# Reshaping a nanobody against a HIRAN domain-containing protein

A leucine on a loop of the target sits where the nanobody's CDR2 and CDR3 loops meet. The target is a HIRAN domain-containing protein from Paenibacillaceae.

Target sequence: MGSSGIGSFGDLKTPSNNELCLRTMKEVLLEEVSLSQYFGNHTDVPPKNHPVEVSSSTINGRIVVISSNNLEIIGYMPSRFSYLLGCMKKGHNYVGNVIFSTNVPIPKVMVNLDAN

Starting nanobody: DVQLVESGGGLVQPGGSLRLSCAASGFTFSSANMGWFRQAPGKEREFIGAISSTGDNTYYAVSEKGRFTISRDNSKNTLYLQMNSLRPEDTAVYYCAARVTGDGSVIRARYYDYWGQGTLVTVSS

Backbone model:
């Protein structure tokens, strides 16, 4: 009955899936930081250089970024990165760090991520 | 005098289940993030999963595909790994590891401060 429940999300539309899975992701602004477990527990955002990782598990089909220090969810990857689901099924992992964060006027966290 | 002692390894048939324990002493267990790794003959040490100091958050390597569950009991200073649907390729020495500093990636062995001696799991008919 067709592909898995994530077929369209795992169906990468680039010329090379391997090349895309190996790209460094720079200046990624995370979504829903103000509603995250991290923000709820700390009433603050992680500082610059805080280590982060893309979680192997999704929440409602969305890719989450966690703190490597305490495994708390910091925020969601923007939908343009949905291709990472297929990459992770192939065994790719993504690690990085916070490059900018602020509480004002609303909580924001920006990260860099590399293929591990 | 930090010690991590794994137990529960042994011979199991394919499709079987096994529960590993890791008894910890010599540090404040409830303040450490913990991880499980394994090393098959001739291969590099492979990350299995990690659990936060409180036990509220877990992170698993995608390769295990939900067959493994990590838990901890801070009142007993013990870390657990429940392994189900075991396959011959799961044959390895299984290590628990402790991360007291909290810096760096949880999937990279170099960021774990203390290691057990390992327990052998053999999956064979």
């Amino acid at each position: 009955m067709g592909s898995s429940g994530i077929g369209s999300f795992g169906d990468l539309k680039t010329p090379s899936n391997n090349e895309l899975c190996l790209r460094t992701m720079k200046e990624v602004l995370l979504e829903e930081v103000s509603l995250s477990q991290y923000f709820g527990n700390h009433t603050d955002v992680p500082p610059k250089n805080h280590p982060v990782e893309v979680s192997s598990s999704t929440i409602n089909g969305r890719i989450v970024v966690i703190s490597s220090n305490n495994l708390e969810i910091i925020g969601y990857m923007p939908s343009r990165f949905s291709y990472l689901l297929g990459c992770m099924k192939k065994g790719h992992n993504y690690v990085g760090n916070v490059i900018f964060s602020t509480n004002v006027p609303i909580p924001k966290v920006m990260v860099n991520l590399d293929a591990n | 005098d930090v010690q991590l002692v794994e137990s529960g390894g042994g011979l199991v048939q394919p499709g079987g289940s096994l529960r590993l324990s890791c008894a910890a002493s010599g540090f404040t267990f409830s303040s450490a993030n913990m991880g499980w790794f394994r090393q098959a003959p001739g291969k590099e040490r492979e990350f299995i999963g990690a659990i936060s100091s409180t036990g509220d958050n877990t992170y698993y390597a995608v390769s295990e595909k939900g067959r493994f569950t990590i838990s901890r009991d801070n009142s007993k200073n013990t870390l657990y790994l429940q392994m189900n649907s075991l396959r011959p390729e799961d044959t390895a020495v299984y290590y628990c590891a402790a991360r007291v500093t909290g810096d760096g990636s949880v999937i990279r062995a170099r960021y774990y401060d203390y290691w057990g001696q390992g327990t052998l799991v053999t999956v064979s008919s």

Every structure and change in binding described here is computed, and none is measured. Residues are numbered sequentially along each chain, with no antibody numbering scheme. Each round makes replacements in the baseline, the best binder so far.

## Round 1: N57R

Problem: Suppose you are considering ordering N57R. Does it bind better or worse than the baseline?

Solution: Worse; predicted binding drops. In CDR2, Asn57 hydrogen-bonds to target Gln37 and rests against target Leu71 and Glu72. The longer arginine may not fit there, though its complex cannot be modelled reliably. Asn57 stays.

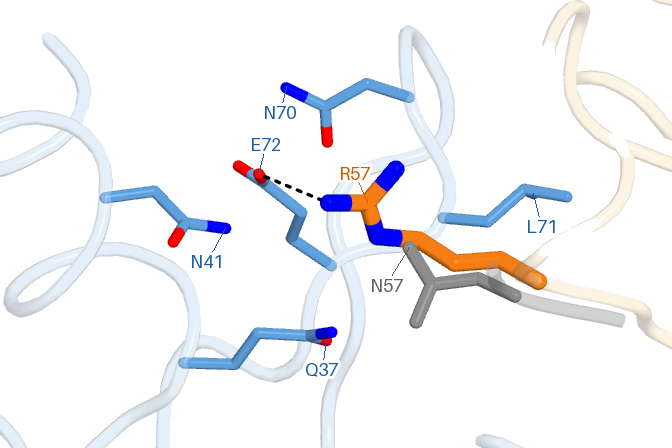
N57R near Gln37, Leu71 and Glu72, with the old side chain gray, the new one orange and target residues blue. The close-ups each come from a single predicted structure, whose polar contacts are dashed; some don't hold up in repeat predictions, and the text doesn't count them.

## Round 2: I107M

Problem: True or false: I107M binds less well than the baseline.

Solution: False; it is predicted to bind about as well. Ile107 in CDR3 touches target Asn93 and Asn116, while methionine keeps only Asn93, suggesting some tolerance here. The baseline keeps Ile107.

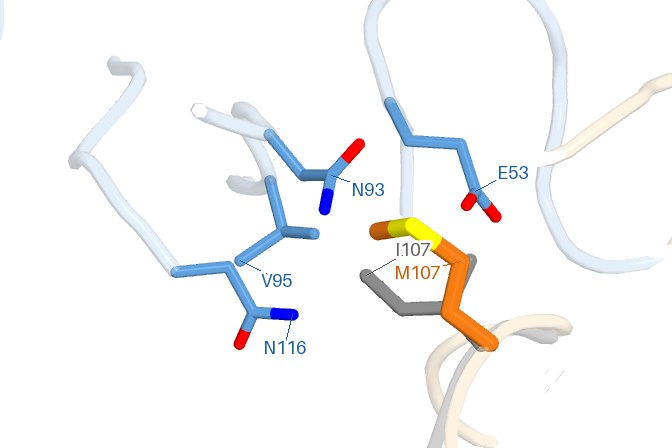
I107M beside target Asn93, Val95 and Asn116.

## Round 3: R99Q

Problem: Does R99Q tend to improve or spoil binding?

Solution: It tends to spoil predicted binding. Arg99 in CDR3 hydrogen-bonds to the backbone of target Ser68. Glutamine yields no dependable structure, so the cause is unclear. The baseline stands.

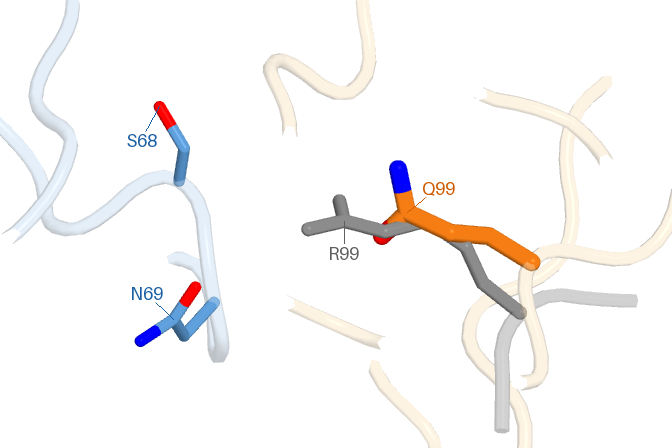
R99Q near target Ser68 and Asn69.

## Round 4: R99L

Problem: What is the verdict on R99L?

Solution: Unfavorable, with far weaker predicted binding. Leucine's side chain cannot hydrogen-bond to target Ser68, but without a trustworthy model of the complex, that loss cannot be blamed. The replacement is dropped.

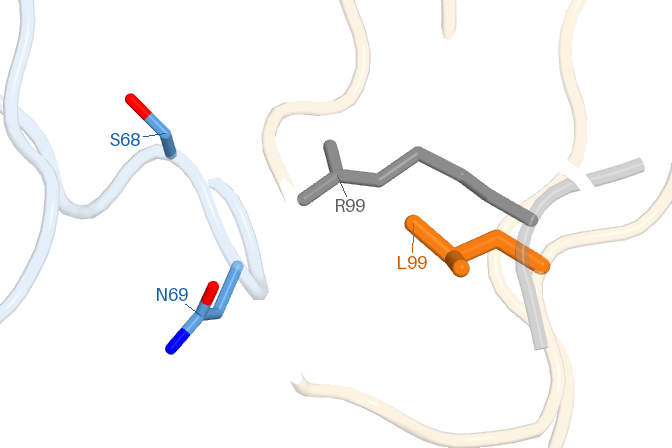
R99L near target Ser68 and Asn69.

## Round 5: S52L

Problem: How does binding shift, if at all, with S52L?

Solution: Predicted binding shifts sharply downward. The small Ser52 in CDR2 lies against target Leu71. Leucine may crowd this spot, although the variant's placement is uncertain. Ser52 stays.

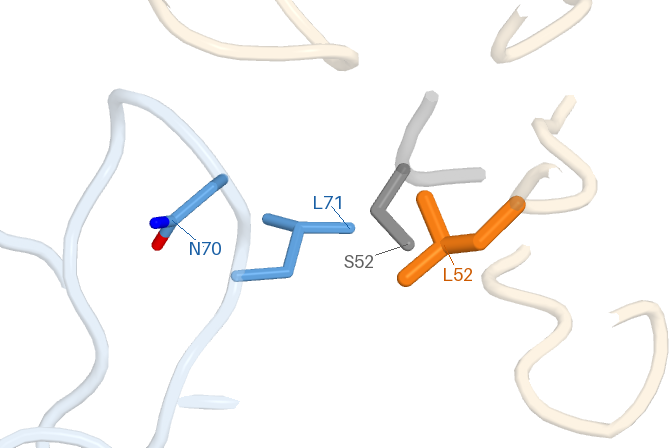
S52L beside target Asn70 and Leu71.

## Round 6: Y59F and G102K

Problem: Is the variant with Y59F and G102K going to bind worse?

Solution: No, it is predicted to bind better. In CDR2, Phe59 keeps tyrosine's packing against target Ser55, Ser56 and Ile66 but lacks the hydroxyl that bonds to the Val54 backbone. In CDR3, Gly102 grazes target Asn69, while lysine makes no lasting contact. These contacts do not explain the gain, and neither replacement can be credited alone. Both enter the baseline.

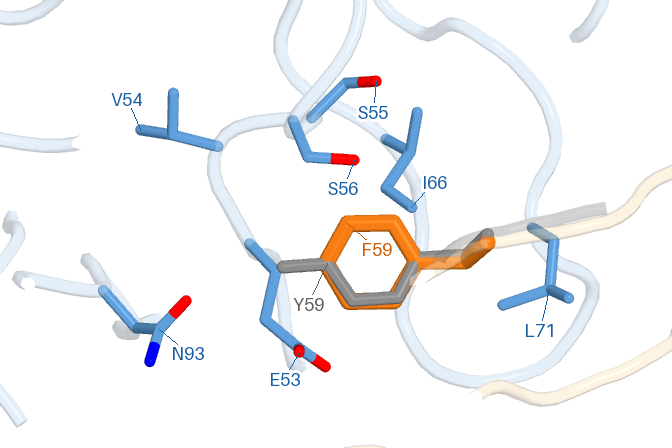
Y59F among target Val54, Ser55, Ser56 and Ile66.

## Round 7: S52T

Problem: If you order S52T, should you expect better or worse binding than the baseline's?

Solution: Much worse, by prediction. Threonine adds only a methyl group beside target Leu71, yet no convincing bound arrangement emerges. Together with S52L, this suggests very little spare room. Serine remains.

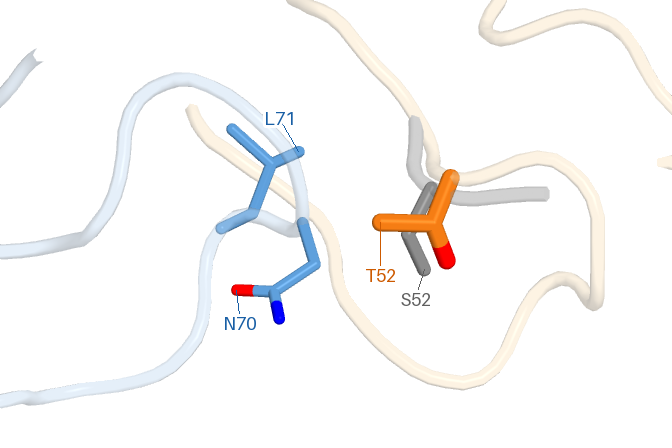
S52T beside target Asn70 and Leu71.

## Round 8: D103S

Problem: True or false: with D103S, the nanobody no longer binds as well.

Solution: False; computed binding is about the same. Asp103 in CDR3 only brushes target Asn69, whereas serine hydrogen-bonds to it. The new bond may simply replace one with water. Asp103 is retained.

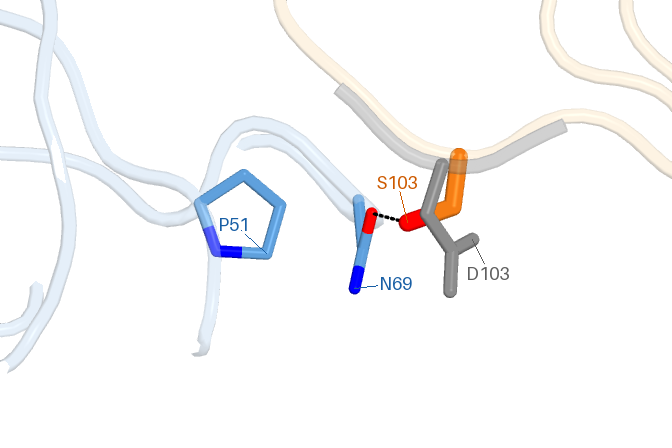
D103S near target Pro51 and Asn69.

## Round 9: R99A

Problem: Is R99A likely to improve binding or spoil it?

Solution: It is predicted to improve it. Alanine gives up arginine's bond to the target Ser68 backbone and has no stable target contact, but binder Tyr111 now bonds to that backbone. Perhaps a small residue lets CDR3 settle in a way that glutamine and leucine do not. R99A joins the baseline.

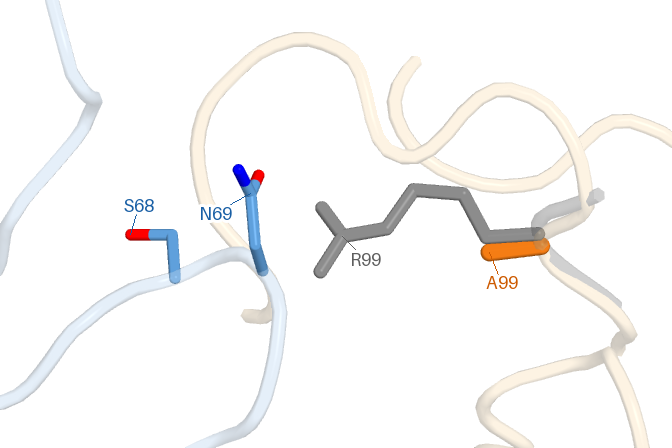
R99A near target Ser68 and Asn69.

## Round 10: F59Y and R108L

Problem: What is the verdict on F59Y with R108L?

Solution: Strongly unfavorable for predicted binding. Tyr59 regains its bond to the target Val54 backbone. In CDR3, Leu108 loses arginine's hydrogen bond to target Asn116 and scarcely reaches it. That loss may matter, but the two effects cannot be separated. Neither replacement is kept.

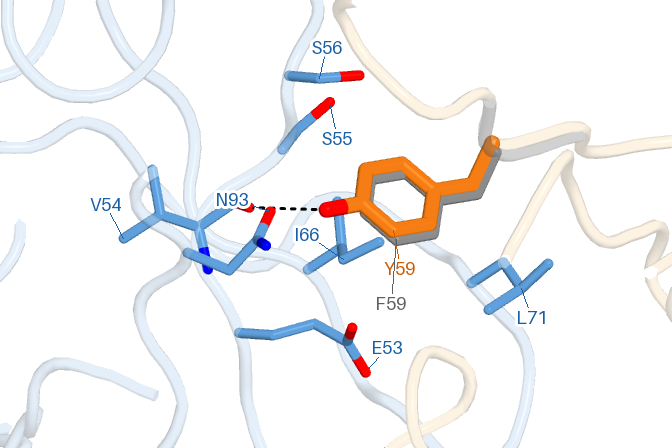
F59Y among target Val54, Ser55, Ser56 and Ile66.

## Round 11: F59Q

Problem: Which way, if any, does F59Q move binding?

Solution: Predicted binding moves far upward. Phe59 only packs against the target. Glutamine still touches target Ser55 and Ile66, and adds hydrogen bonds to the Glu53 and Ser56 side chains and the Val54 and Ser56 backbones. Its amide both donates and accepts bonds, which probably suits this polar stretch. Binder Val106 loses contact with target Ser68. F59Q is carried forward.

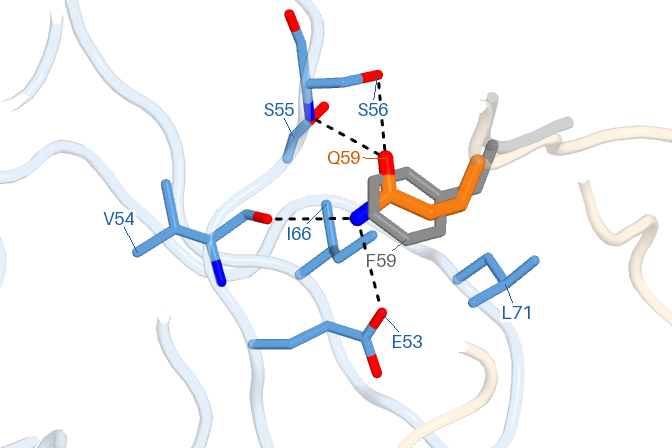
F59Q among target Glu53, Val54, Ser55, Ser56 and Ile66.

## Round 12: N57S and Q59L

Problem: Will N57S with Q59L bind worse?

Solution: Yes, far worse in the prediction. Ser57 keeps target Gln37 and Leu71 but loses Glu72 and a bond Asn57 now makes to the Asn70 backbone. Leu59 forfeits all of glutamine's hydrogen bonds, touching only target Ser55. Binder Ile107 also leaves target Val95 and Asn116. Either replacement could contribute, and both are dropped.

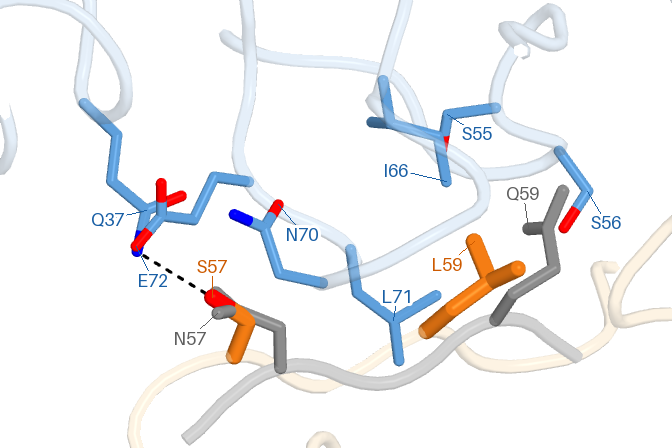
Q59L and N57S with target Gln37, Ser55, Ser56 and Leu71.

## Round 13: G104E and R108N

Problem: You are weighing an order for G104E with R108N. Does it bind better or worse?

Solution: Worse; modelled binding drops steeply. In CDR3, Gly104 skims target Pro51 and Ser68, while Glu104 bonds to Ser68 through its own backbone. Asn108 preserves a bond to target Asn116, but binder Gln59 loses its bond to target Glu53. Added negative charge and lost positive charge might both be unwelcome near that glutamate. The baseline stands.

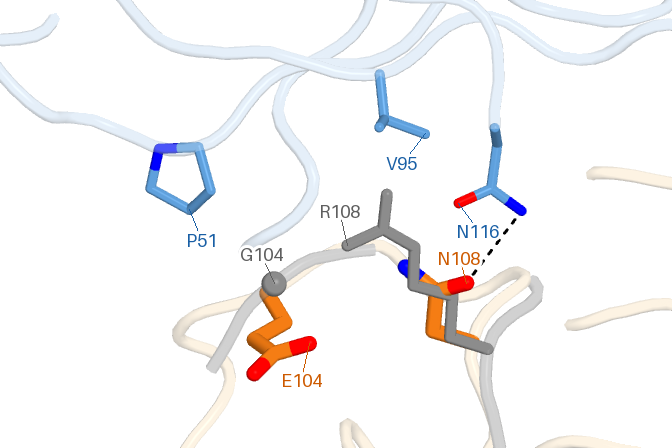
R108N and G104E with target Pro51, Val95 and Asn116.

## Round 14: V106N

Problem: True or false: V106N falls short of the baseline.

Solution: True; it is predicted to bind far less well. Val106 in CDR3 touches target Leu71 and bonds through its backbone to target Glu53. Asparagine keeps both and adds bonds to Glu53 and the Ser68 backbone. However, binder Gln59 loses target Ser55 and the Ser56 backbone, and binder Ile107 loses target Val95. The new bonds seem to come at their neighbors' expense. Val106 stays.

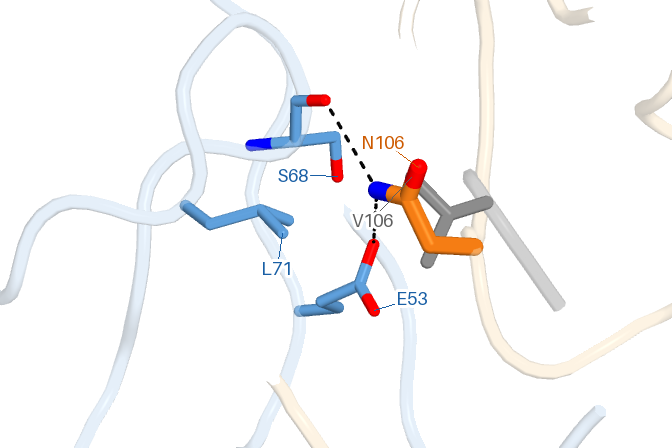
V106N beside target Glu53, Ser68 and Leu71.

## Round 15: I51T

Problem: Does I51T tend to help or harm binding?

Solution: It tends to harm predicted binding. Either residue at this CDR2 position hardly meets target Leu71. Yet binder Gln59 trades its bonds to the target Glu53 and Ser56 side chains for one to Ser55, suggesting that Ile51 supports the loop's shape. Isoleucine is retained.

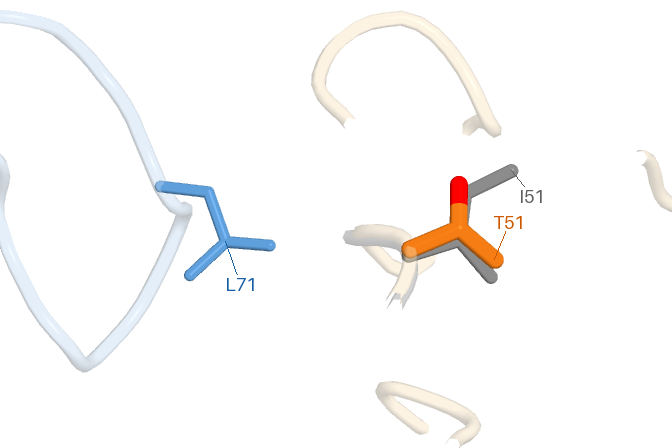
I51T near target Leu71.

## Round 16: S52D and Q59Y

Problem: What is the verdict on S52D with Q59Y?

Solution: Unfavorable, with much weaker binding expected. Asp52 touches target Asn70 as well as Leu71, while binder Asn57 loses target Glu72. Tyr59 packs broadly but hydrogen-bonds only to the target Val54 backbone. Crowding at 52 and lost bonds at 59 are both plausible causes. Neither replacement is kept.

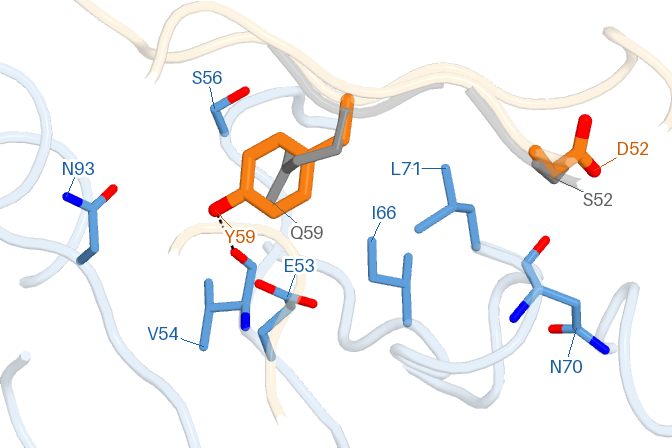
Q59Y and S52D with target Glu53, Val54, Asn70 and Leu71.

## Round 17: V106Y

Problem: How does binding shift, if at all, with V106Y?

Solution: Computed binding shifts far downward. Tyrosine keeps valine's contacts and adds packing against target Glu53, Ile66 and Ser68. Binder Gln59 gains a bond to target Ser55 but loses those to Glu53 and the Val54 backbone, and binder Ile107 leaves target Val95. As with asparagine, the replacement appears to unsettle its neighbors. Val106 stays.

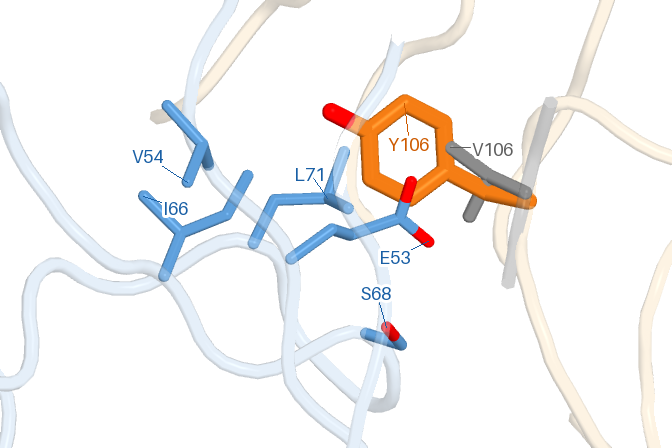
V106Y among target Glu53, Ile66, Ser68 and Leu71.

## The final design: F59Q, R99A and G102K

The best design comes from round 11 and differs from the start by Y59Q, R99A and G102K. It is predicted to bind far better, and its interface is modelled with confidence.

Final sequence: DVQLVESGGGLVQPGGSLRLSCAASGFTFSSANMGWFRQAPGKEREFIGAISSTGDNTQYAVSEKGRFTISRDNSKNTLYLQMNSLRPEDTAVYYCAAAVTKDGSVIRARYYDYWGQGTLVTVSS

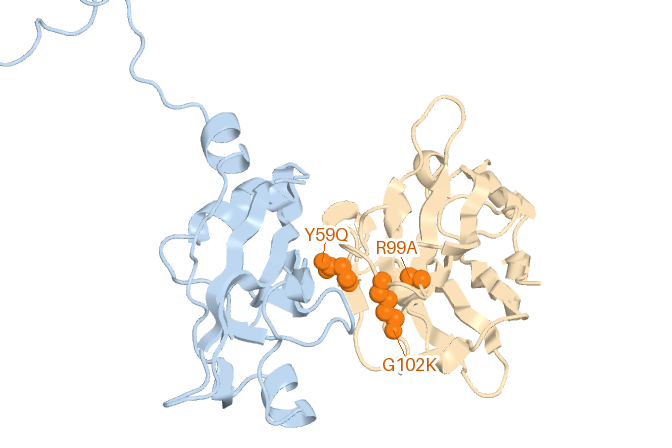
The final complex, with the target pale blue, the binder pale orange and the changed side chains as orange spheres.

## What this target wants

The predictions favor glutamine at binder position 59, bonding to target Glu53, Val54 and Ser56. Around target Leu71, they favor a small serine at 52, asparagine at 57 and a compact, nonpolar valine at 106, with Ile51 probably providing support.

In CDR3, alanine is preferred at 99, with binder Tyr111 bonding to the target Ser68 backbone. Position 107 accepts isoleucine or methionine. Arg108, bonded to target Asn116, and Lys102 are reasonable to keep, though neither is tested alone. Binder Asn33, Tyr60, Val62 and Ser105 also contact the target but are never varied.

The predictions argue against extra bulk at 52, arginine at 57, glutamine or leucine at 99, and asparagine or tyrosine at 106. Above all, they disfavor new contacts that cost Gln59 its existing hydrogen bonds.